# Exploring a minibinder interface with TsaE

The target is TsaE, a bacterial protein involved in making the tRNA modification threonylcarbamoyladenosine.

Target sequence: MTSLNFTLKNIHQAAQFVLKHAQSNILCFHGQMGAGKTTLIKAIIAQLTGDGAQANSPTFGLVNEYTNENGETLAYHFDLYRIEDEAEALDMGIEEYLYGDKTVFLEWPEKISGLLPDASHYQIDIIDQNERKIGLK

The site is mostly helical, combining acidic E86, D91, E95 and E96 with hydrophobic A87, L90, M92, Y99 and L115. Loops contribute G93, G100, L116 and P117. An 89-residue minibinder meets this surface with its third and fourth helices.

Starting binder: SMAESIIEDLKELKGKLESEEAREIVQELIEKVAEADRRHRHHHRRYTKKELKKAIKKAMVEAFRALRELGKLKVRKALVAILREALAQ

Structure prediction before any mutation:
Amino acid sequence: MTSLNFTLKNIHQAAQFVLKHAQSNILCFHGQMGAGKTTLIKAIIAQLTGDGAQANSPTFGLVNEYTNENGETLAYHFDLYRIEDEAEALDMGIEEYLYGDKTVFLEWPEKISGLLPDASHYQIDIIDQNERKIGLK
Amino acid sequence: SMAESIIEDLKELKGKLESEEAREIVQELIEKVAEADRRHRHHHRRYTKKELKKAIKKAMVEAFRALRELGKLKVRKALVAILREALAQ
């Protein structure tokens, strides 16, 4: 199965789809503004940690670190929408995260195409007001 | 081999660096990659290619962190390019 239709009510199925097909610790999400990339990423994190995950705001404001109740880092979430060039990404040390051992969720990964190693890529398409499609890209 | 290609590219990069601190960081990286490669060649059943890649990535992250403390944007970008090419296989 290379795609799955989902809604907010069953978004956990899309989260499971992503985790089952992941071939890298780097998970890249493509889709237009408002497609639900951030909402799906939060649903995936919830499955990894339950509802106890805490989001921390790092110095640069472009990455959220998620930790468990013991303060251990589980994942990072980068929203690269506002990045204008790869130098901005390097200034935040993004290469340290991309080659690290934690899960990394990326929105707008094309902003750093010259820095990005092999990653798992997903496309979110809008079907209608309530329905989305998640697929392998 | 992957490790030999990385070491060759790192030596070329080191030769272009003006900063003594950056050269030392890259030299330490070369030594760590060479050590991991030697362990892989001598113990390939217990120290697989997957373990070699993991050791190289760990060493690279340490170098990224040290270089970022010095700024060294162009050096860090060059290291990313070396890794991407070598580990894409």

All structures and binding outcomes here are computational estimates, and none has been measured. Each step mutates the working design, the best so far, and is compared with it.

## Step 1: R76N

Binder R76, on helix 4, forms a salt bridge with target E95 and a hydrogen bond to the backbone of target L90. What happens with asparagine here?

Result: The modelled interaction gets weaker, and no reliable pose emerges. Asparagine is short and neutral, so it probably cannot span both partners.

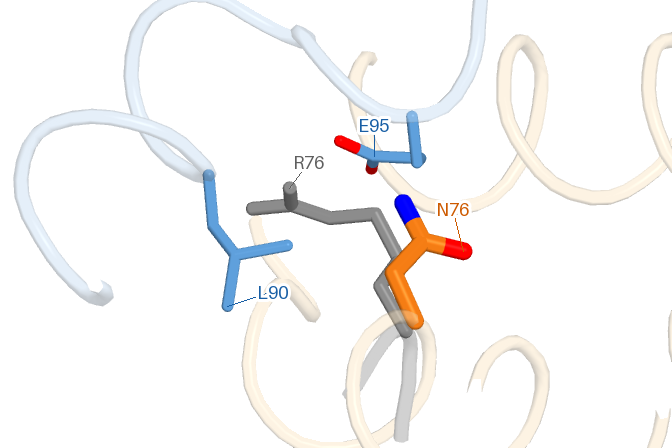
R76N is overlaid on the earlier pose near target L90 and E95, with the old side chain gray, the new one orange and target residues blue. Dashes in these pictures mark polar contacts in a single prediction; the text goes by what most predictions agree on, which may be fewer bonds.

## Step 2: R65M and R84E

Binder R65, on helix 3, forms a salt bridge with target E96. Binder R84, on helix 4, hydrogen-bonds to the backbone of target G114 and L116 and rests against L115. How do methionine and glutamate fare in their places?

Result: The pair is expected to reduce affinity greatly, leaving the placement uncertain. Methionine has no charge and glutamate cannot donate hydrogen bonds, so either could be responsible.

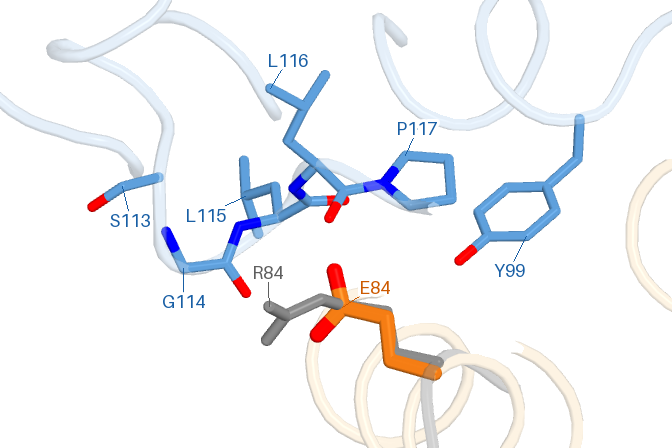
R84E is overlaid on the earlier pose beside target G114, L115 and L116.

## Step 3: R84T

Can threonine stand in for binder R84 against target G114, L115 and L116?

Result: This variant is predicted to bind more weakly, with no dependable pose. Threonine can donate a hydrogen bond, but is probably too short to reach the backbone that arginine holds.

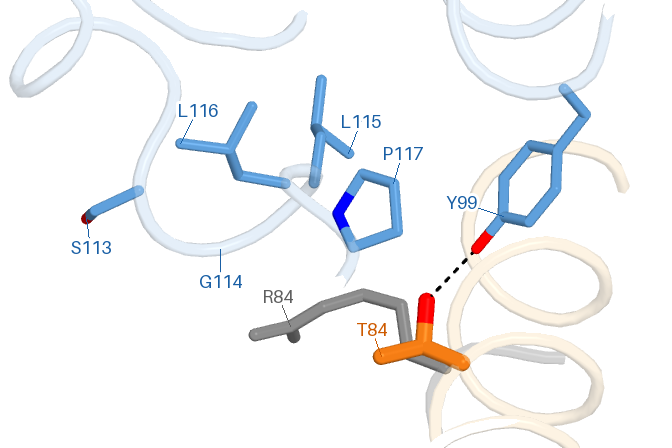
R84T is shown near target G114, L115 and L116.

## Step 4: R65F and L83Y

Binder R65 pairs with target E96, while binder L83, on helix 4, lies against target Y99. What do aromatic rings at both positions do?

Result: Binding is much less likely, by the model, which cannot place the binder with confidence. A lost salt bridge or crowding beside target Y99 could each contribute.

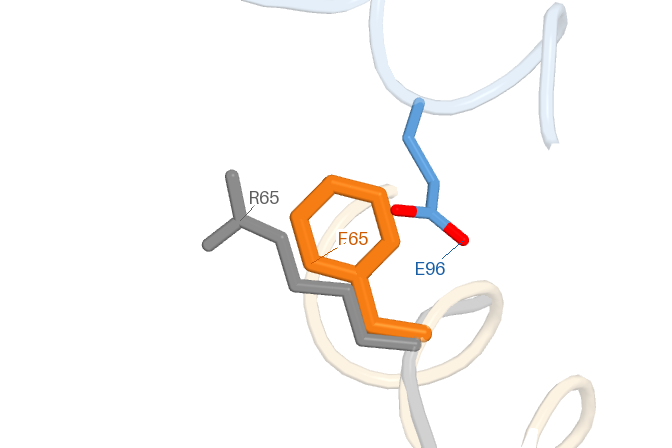
R65F is overlaid on the earlier pose next to target E96.

## Step 5: F64H

Binder F64, on helix 3, sits against target E95, E96 and Y99. How does histidine's ring compare?

Result: The swap is expected to hurt badly, and the pose becomes unreliable. A smaller, more polar ring probably covers this patch less well, despite the acidic neighbours.

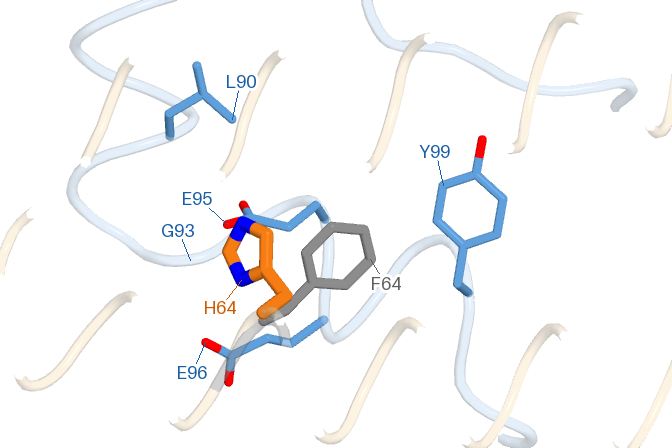
F64H is overlaid on the earlier pose among target E95, E96 and Y99.

## Step 6: L87R and A88P

Near the end of helix 4, binder L87 has no consistent target contact and binder A88 only grazes target D118. What follows from arginine and proline here?

Result: The modelled interaction gets far weaker, with no settled pose. The old contacts do not explain this. Proline may distort the helix, or arginine may disturb leucine's packing, but the two are not tested separately.

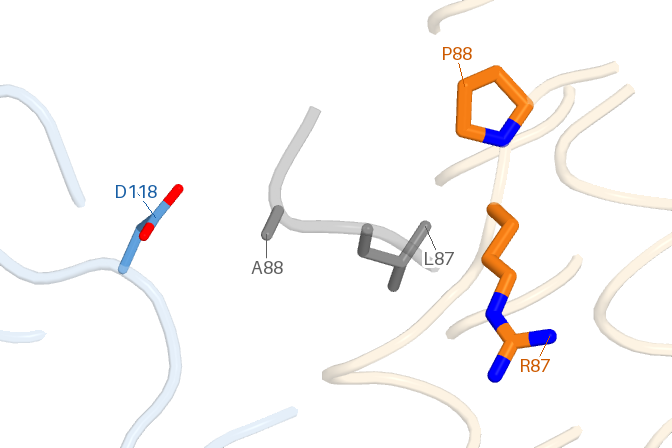
L87R and A88P are overlaid on the earlier pose near target D118.

## Step 7: R65Y

Binder R65 both leans on target E96 and pairs with its charge. What does tyrosine, with its hydroxyl group, do here?

Result: A steep drop in affinity is predicted, and no trustworthy pose is found. Methionine, phenylalanine and tyrosine all remove the positive charge, and this single mutation suggests that the salt bridge matters.

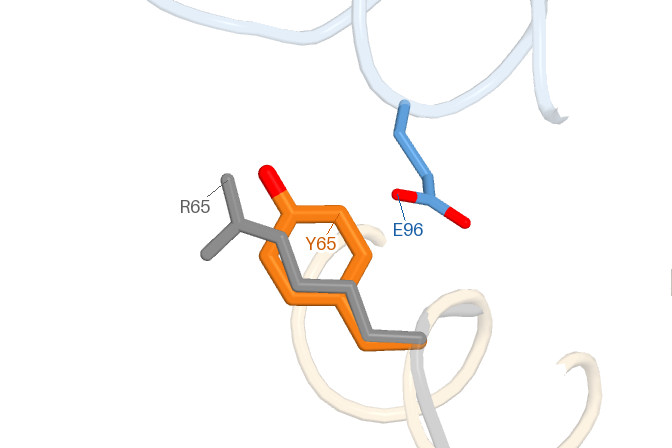
R65Y is overlaid on the earlier pose beside target E96.

## Step 8: L73F

Binder L73, on helix 4, touches target L90. How does phenylalanine fare against that leucine?

Result: The model makes binding less likely and leaves the pose in doubt. A rigid ring may fit poorly at this edge of the site, close to acidic target D91.

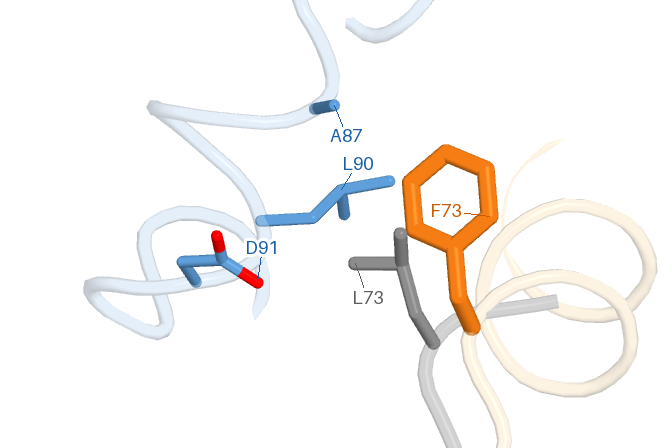
L73F is shown near target A87, L90 and D91.

## Step 9: L83K

Binder L83 lies against the ring of target Y99. What is the effect of lysine?

Result: Much weaker binding is predicted, without a convincing pose. Lysine likely brings an unpaired charge into a hydrophobic contact. The working design is still the starting sequence.

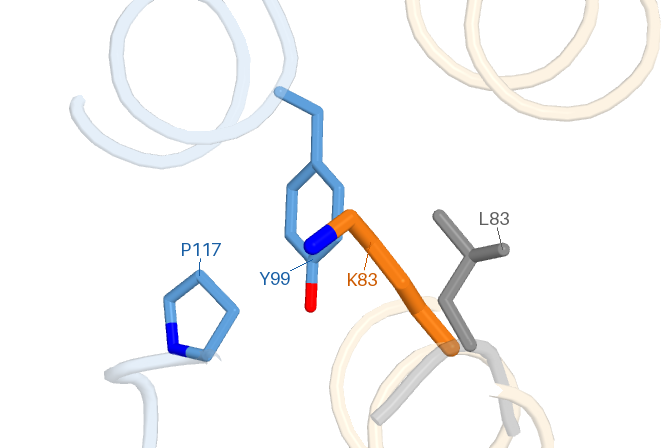
L83K is overlaid on the earlier pose near target Y99 and P117.

## Step 10: K77Y

Binder K77, on helix 4, forms a salt bridge with target E86 and touches target L90. What happens when it becomes tyrosine?

Result: The mutation is expected to enhance affinity, and it joins the working design. Y77 hydrogen-bonds to target E86 and nestles against target L90 and L115. The added hydrophobic contact probably outweighs the lost charge pair.

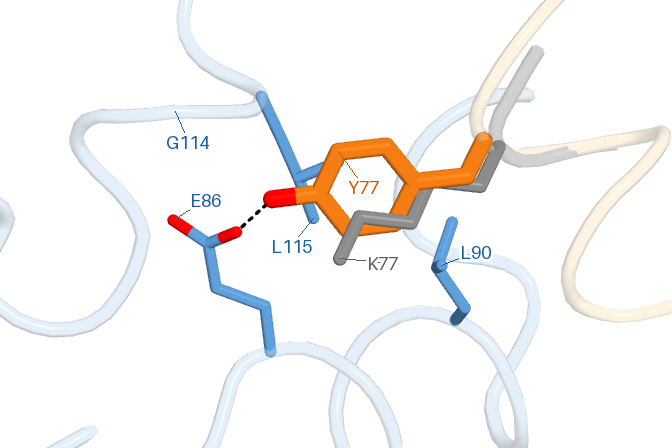
K77Y is shown with target E86, L90 and L115.

## Step 11: F64Y

In the working design, binder F64 contacts target E95 and Y99. What difference does an added hydroxyl make?

Result: The modelled interaction weakens sharply, and the binder's position is uncertain. Together with histidine, this suggests a snug spot that tolerates polar groups on the ring poorly.

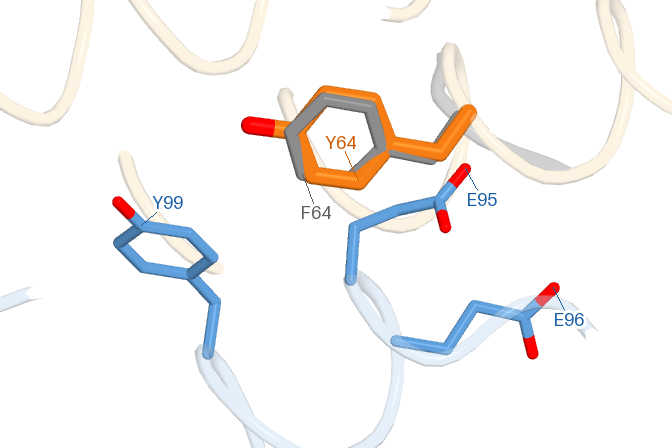
F64Y is shown beside target E95, E96 and Y99.

## Step 12: R84E

Binder R84 still hydrogen-bonds to the backbone of target G114 and L116, and rests on both those residues and L115. What does glutamate do on its own?

Result: It is expected to hurt severely, yielding no reliable pose. Backbone carbonyls, the likely partners, need a donor and would repel a carboxylate. That may explain why the loss exceeds the one with threonine.

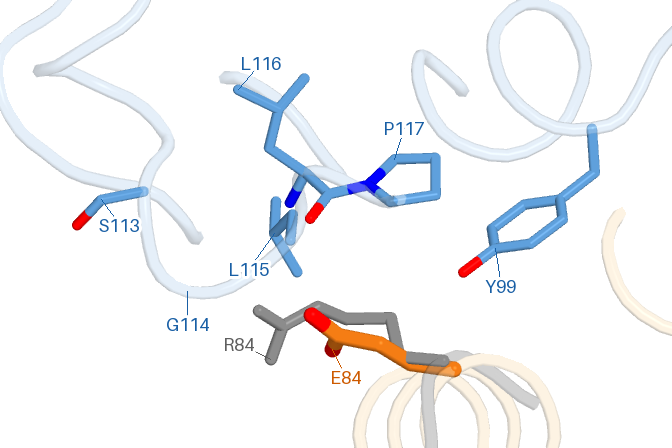
R84E is shown near target G114, L115 and L116.

## Step 13: L73R

Binder L73 now touches target A87 and L90. How does arginine compare?

Result: This variant is predicted to bind more tightly and becomes the working design. R73 keeps both contacts and adds a salt bridge with target D91. Its flexible stem appears to do leucine's job while its tip supplies a charge that phenylalanine lacks.

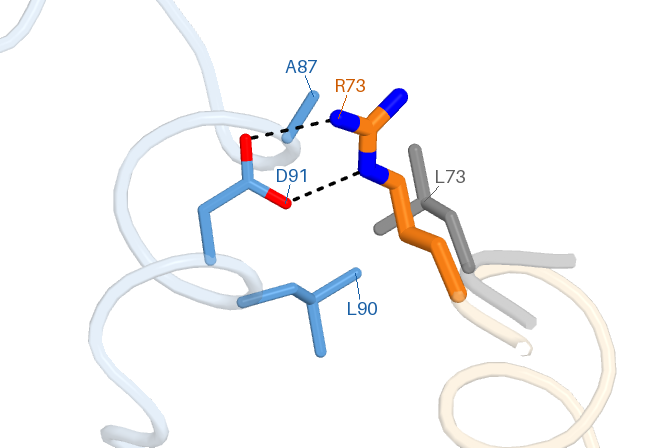
L73R is shown with target A87, L90 and D91.

## Step 14: K57R

Binder K57, on helix 3, just brushes target Y99. What comes of exchanging one positive side chain for another?

Result: The exchange is expected to reduce affinity. R57 still only skims target Y99, which gains a contact with binder M60. Meanwhile binder V80, L83 and R84 lose their packing against target E95, Y99 and L115, respectively. A small shift of the interface may be loosening helix 4.

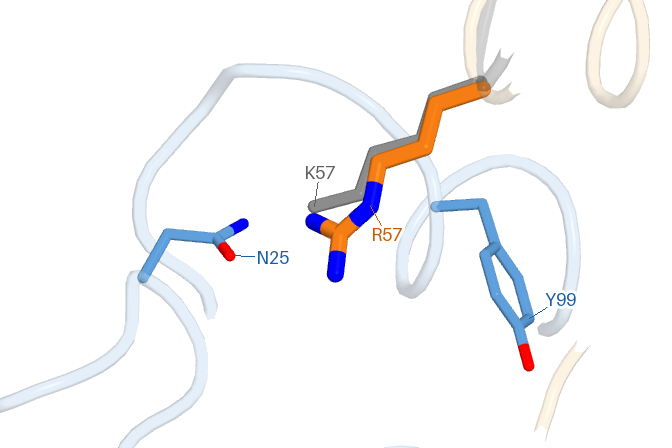
K57R is shown near target N25 and Y99.

## Step 15: R76T

Binder R76 still links target E95 with the backbone of target L90. How does threonine perform?

Result: The modelled interaction gets weaker. T76 touches target E95 but makes neither the salt bridge nor the hydrogen bond, and binder V80 loses its contact with that glutamate. As with asparagine, reach and charge seem to be missing.

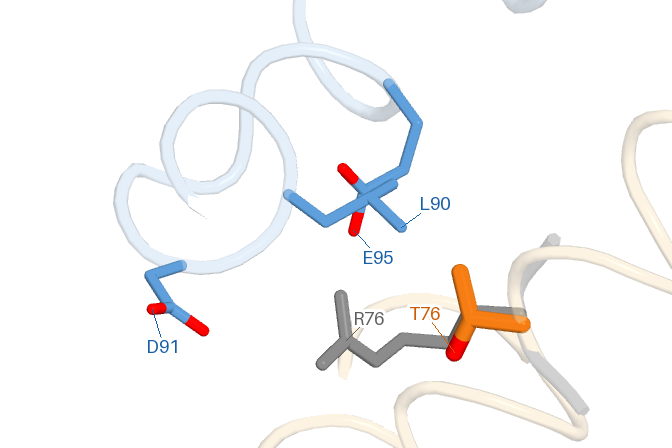
R76T is shown near target L90, D91 and E95.

## Step 16: K49E and M60F

Binder K49 and M60 are on helix 3, and neither touches the target consistently. What do glutamate and phenylalanine do in their places?

Result: Binding is far more likely, by the model, and both mutations are kept. Neither new residue makes a lasting target contact, so contacts do not explain the gain. The binder's own fold may be steadier, but neither mutation can be credited alone.

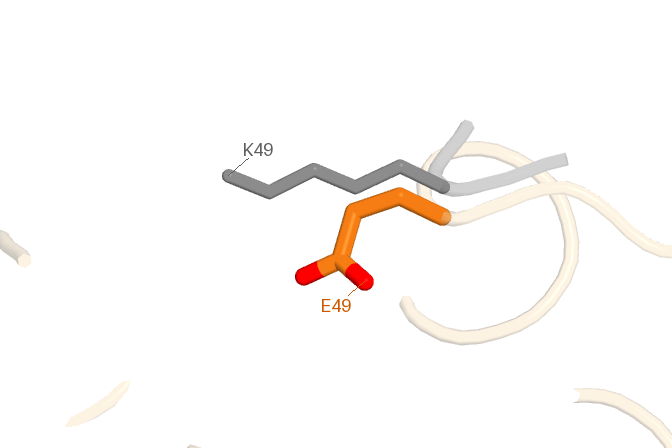
K49E is shown with no target residue close enough to draw.

## The overall best design

The best design carries K49E, M60F, L73R and K77Y. It has a confidently modelled interface and is predicted to bind far more tightly than the start.

Final binder: SMAESIIEDLKELKGKLESEEAREIVQELIEKVAEADRRHRHHHRRYTEKELKKAIKKAFVEAFRALRELGKRKVRYALVAILREALAQ

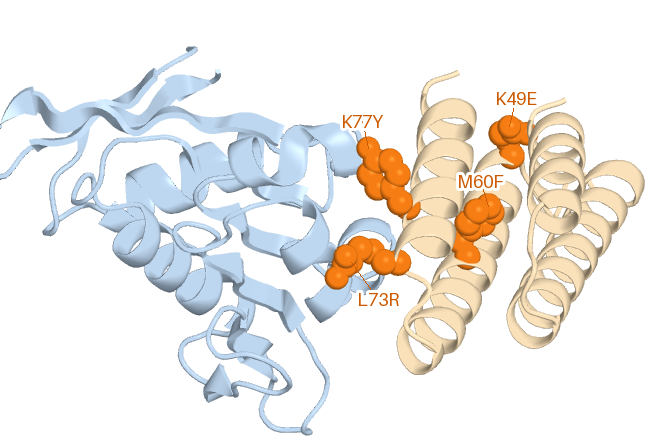
The final complex shows the target in pale blue, the binder in pale orange and the mutated side chains as orange spheres.

## What this target wants

The predictions favor long, positive side chains facing the acidic residues: binder R73 at target D91, R76 at target E95, and R65 and R68 at target E96, though R68 is untested by mutation. Binder R84 supplies a long hydrogen-bond donor for the backbone of target G114 and L116.

They also favor hydrophobic cover. Binder V61, F64, V80, L83 and L87 gather around target Y99, while binder Y77 lies on target L90 and L115; its hydrogen bond to E86 is absent from the final model. Binder E49 and F60 are favored as a pair, apparently indirectly.

By the model, the things to avoid in the binder are short or uncharged replacements for its interface arginines, glutamate at 84, more polar rings at 64, lysine at 83, phenylalanine at 73, arginine at 57, and L87R combined with A88P.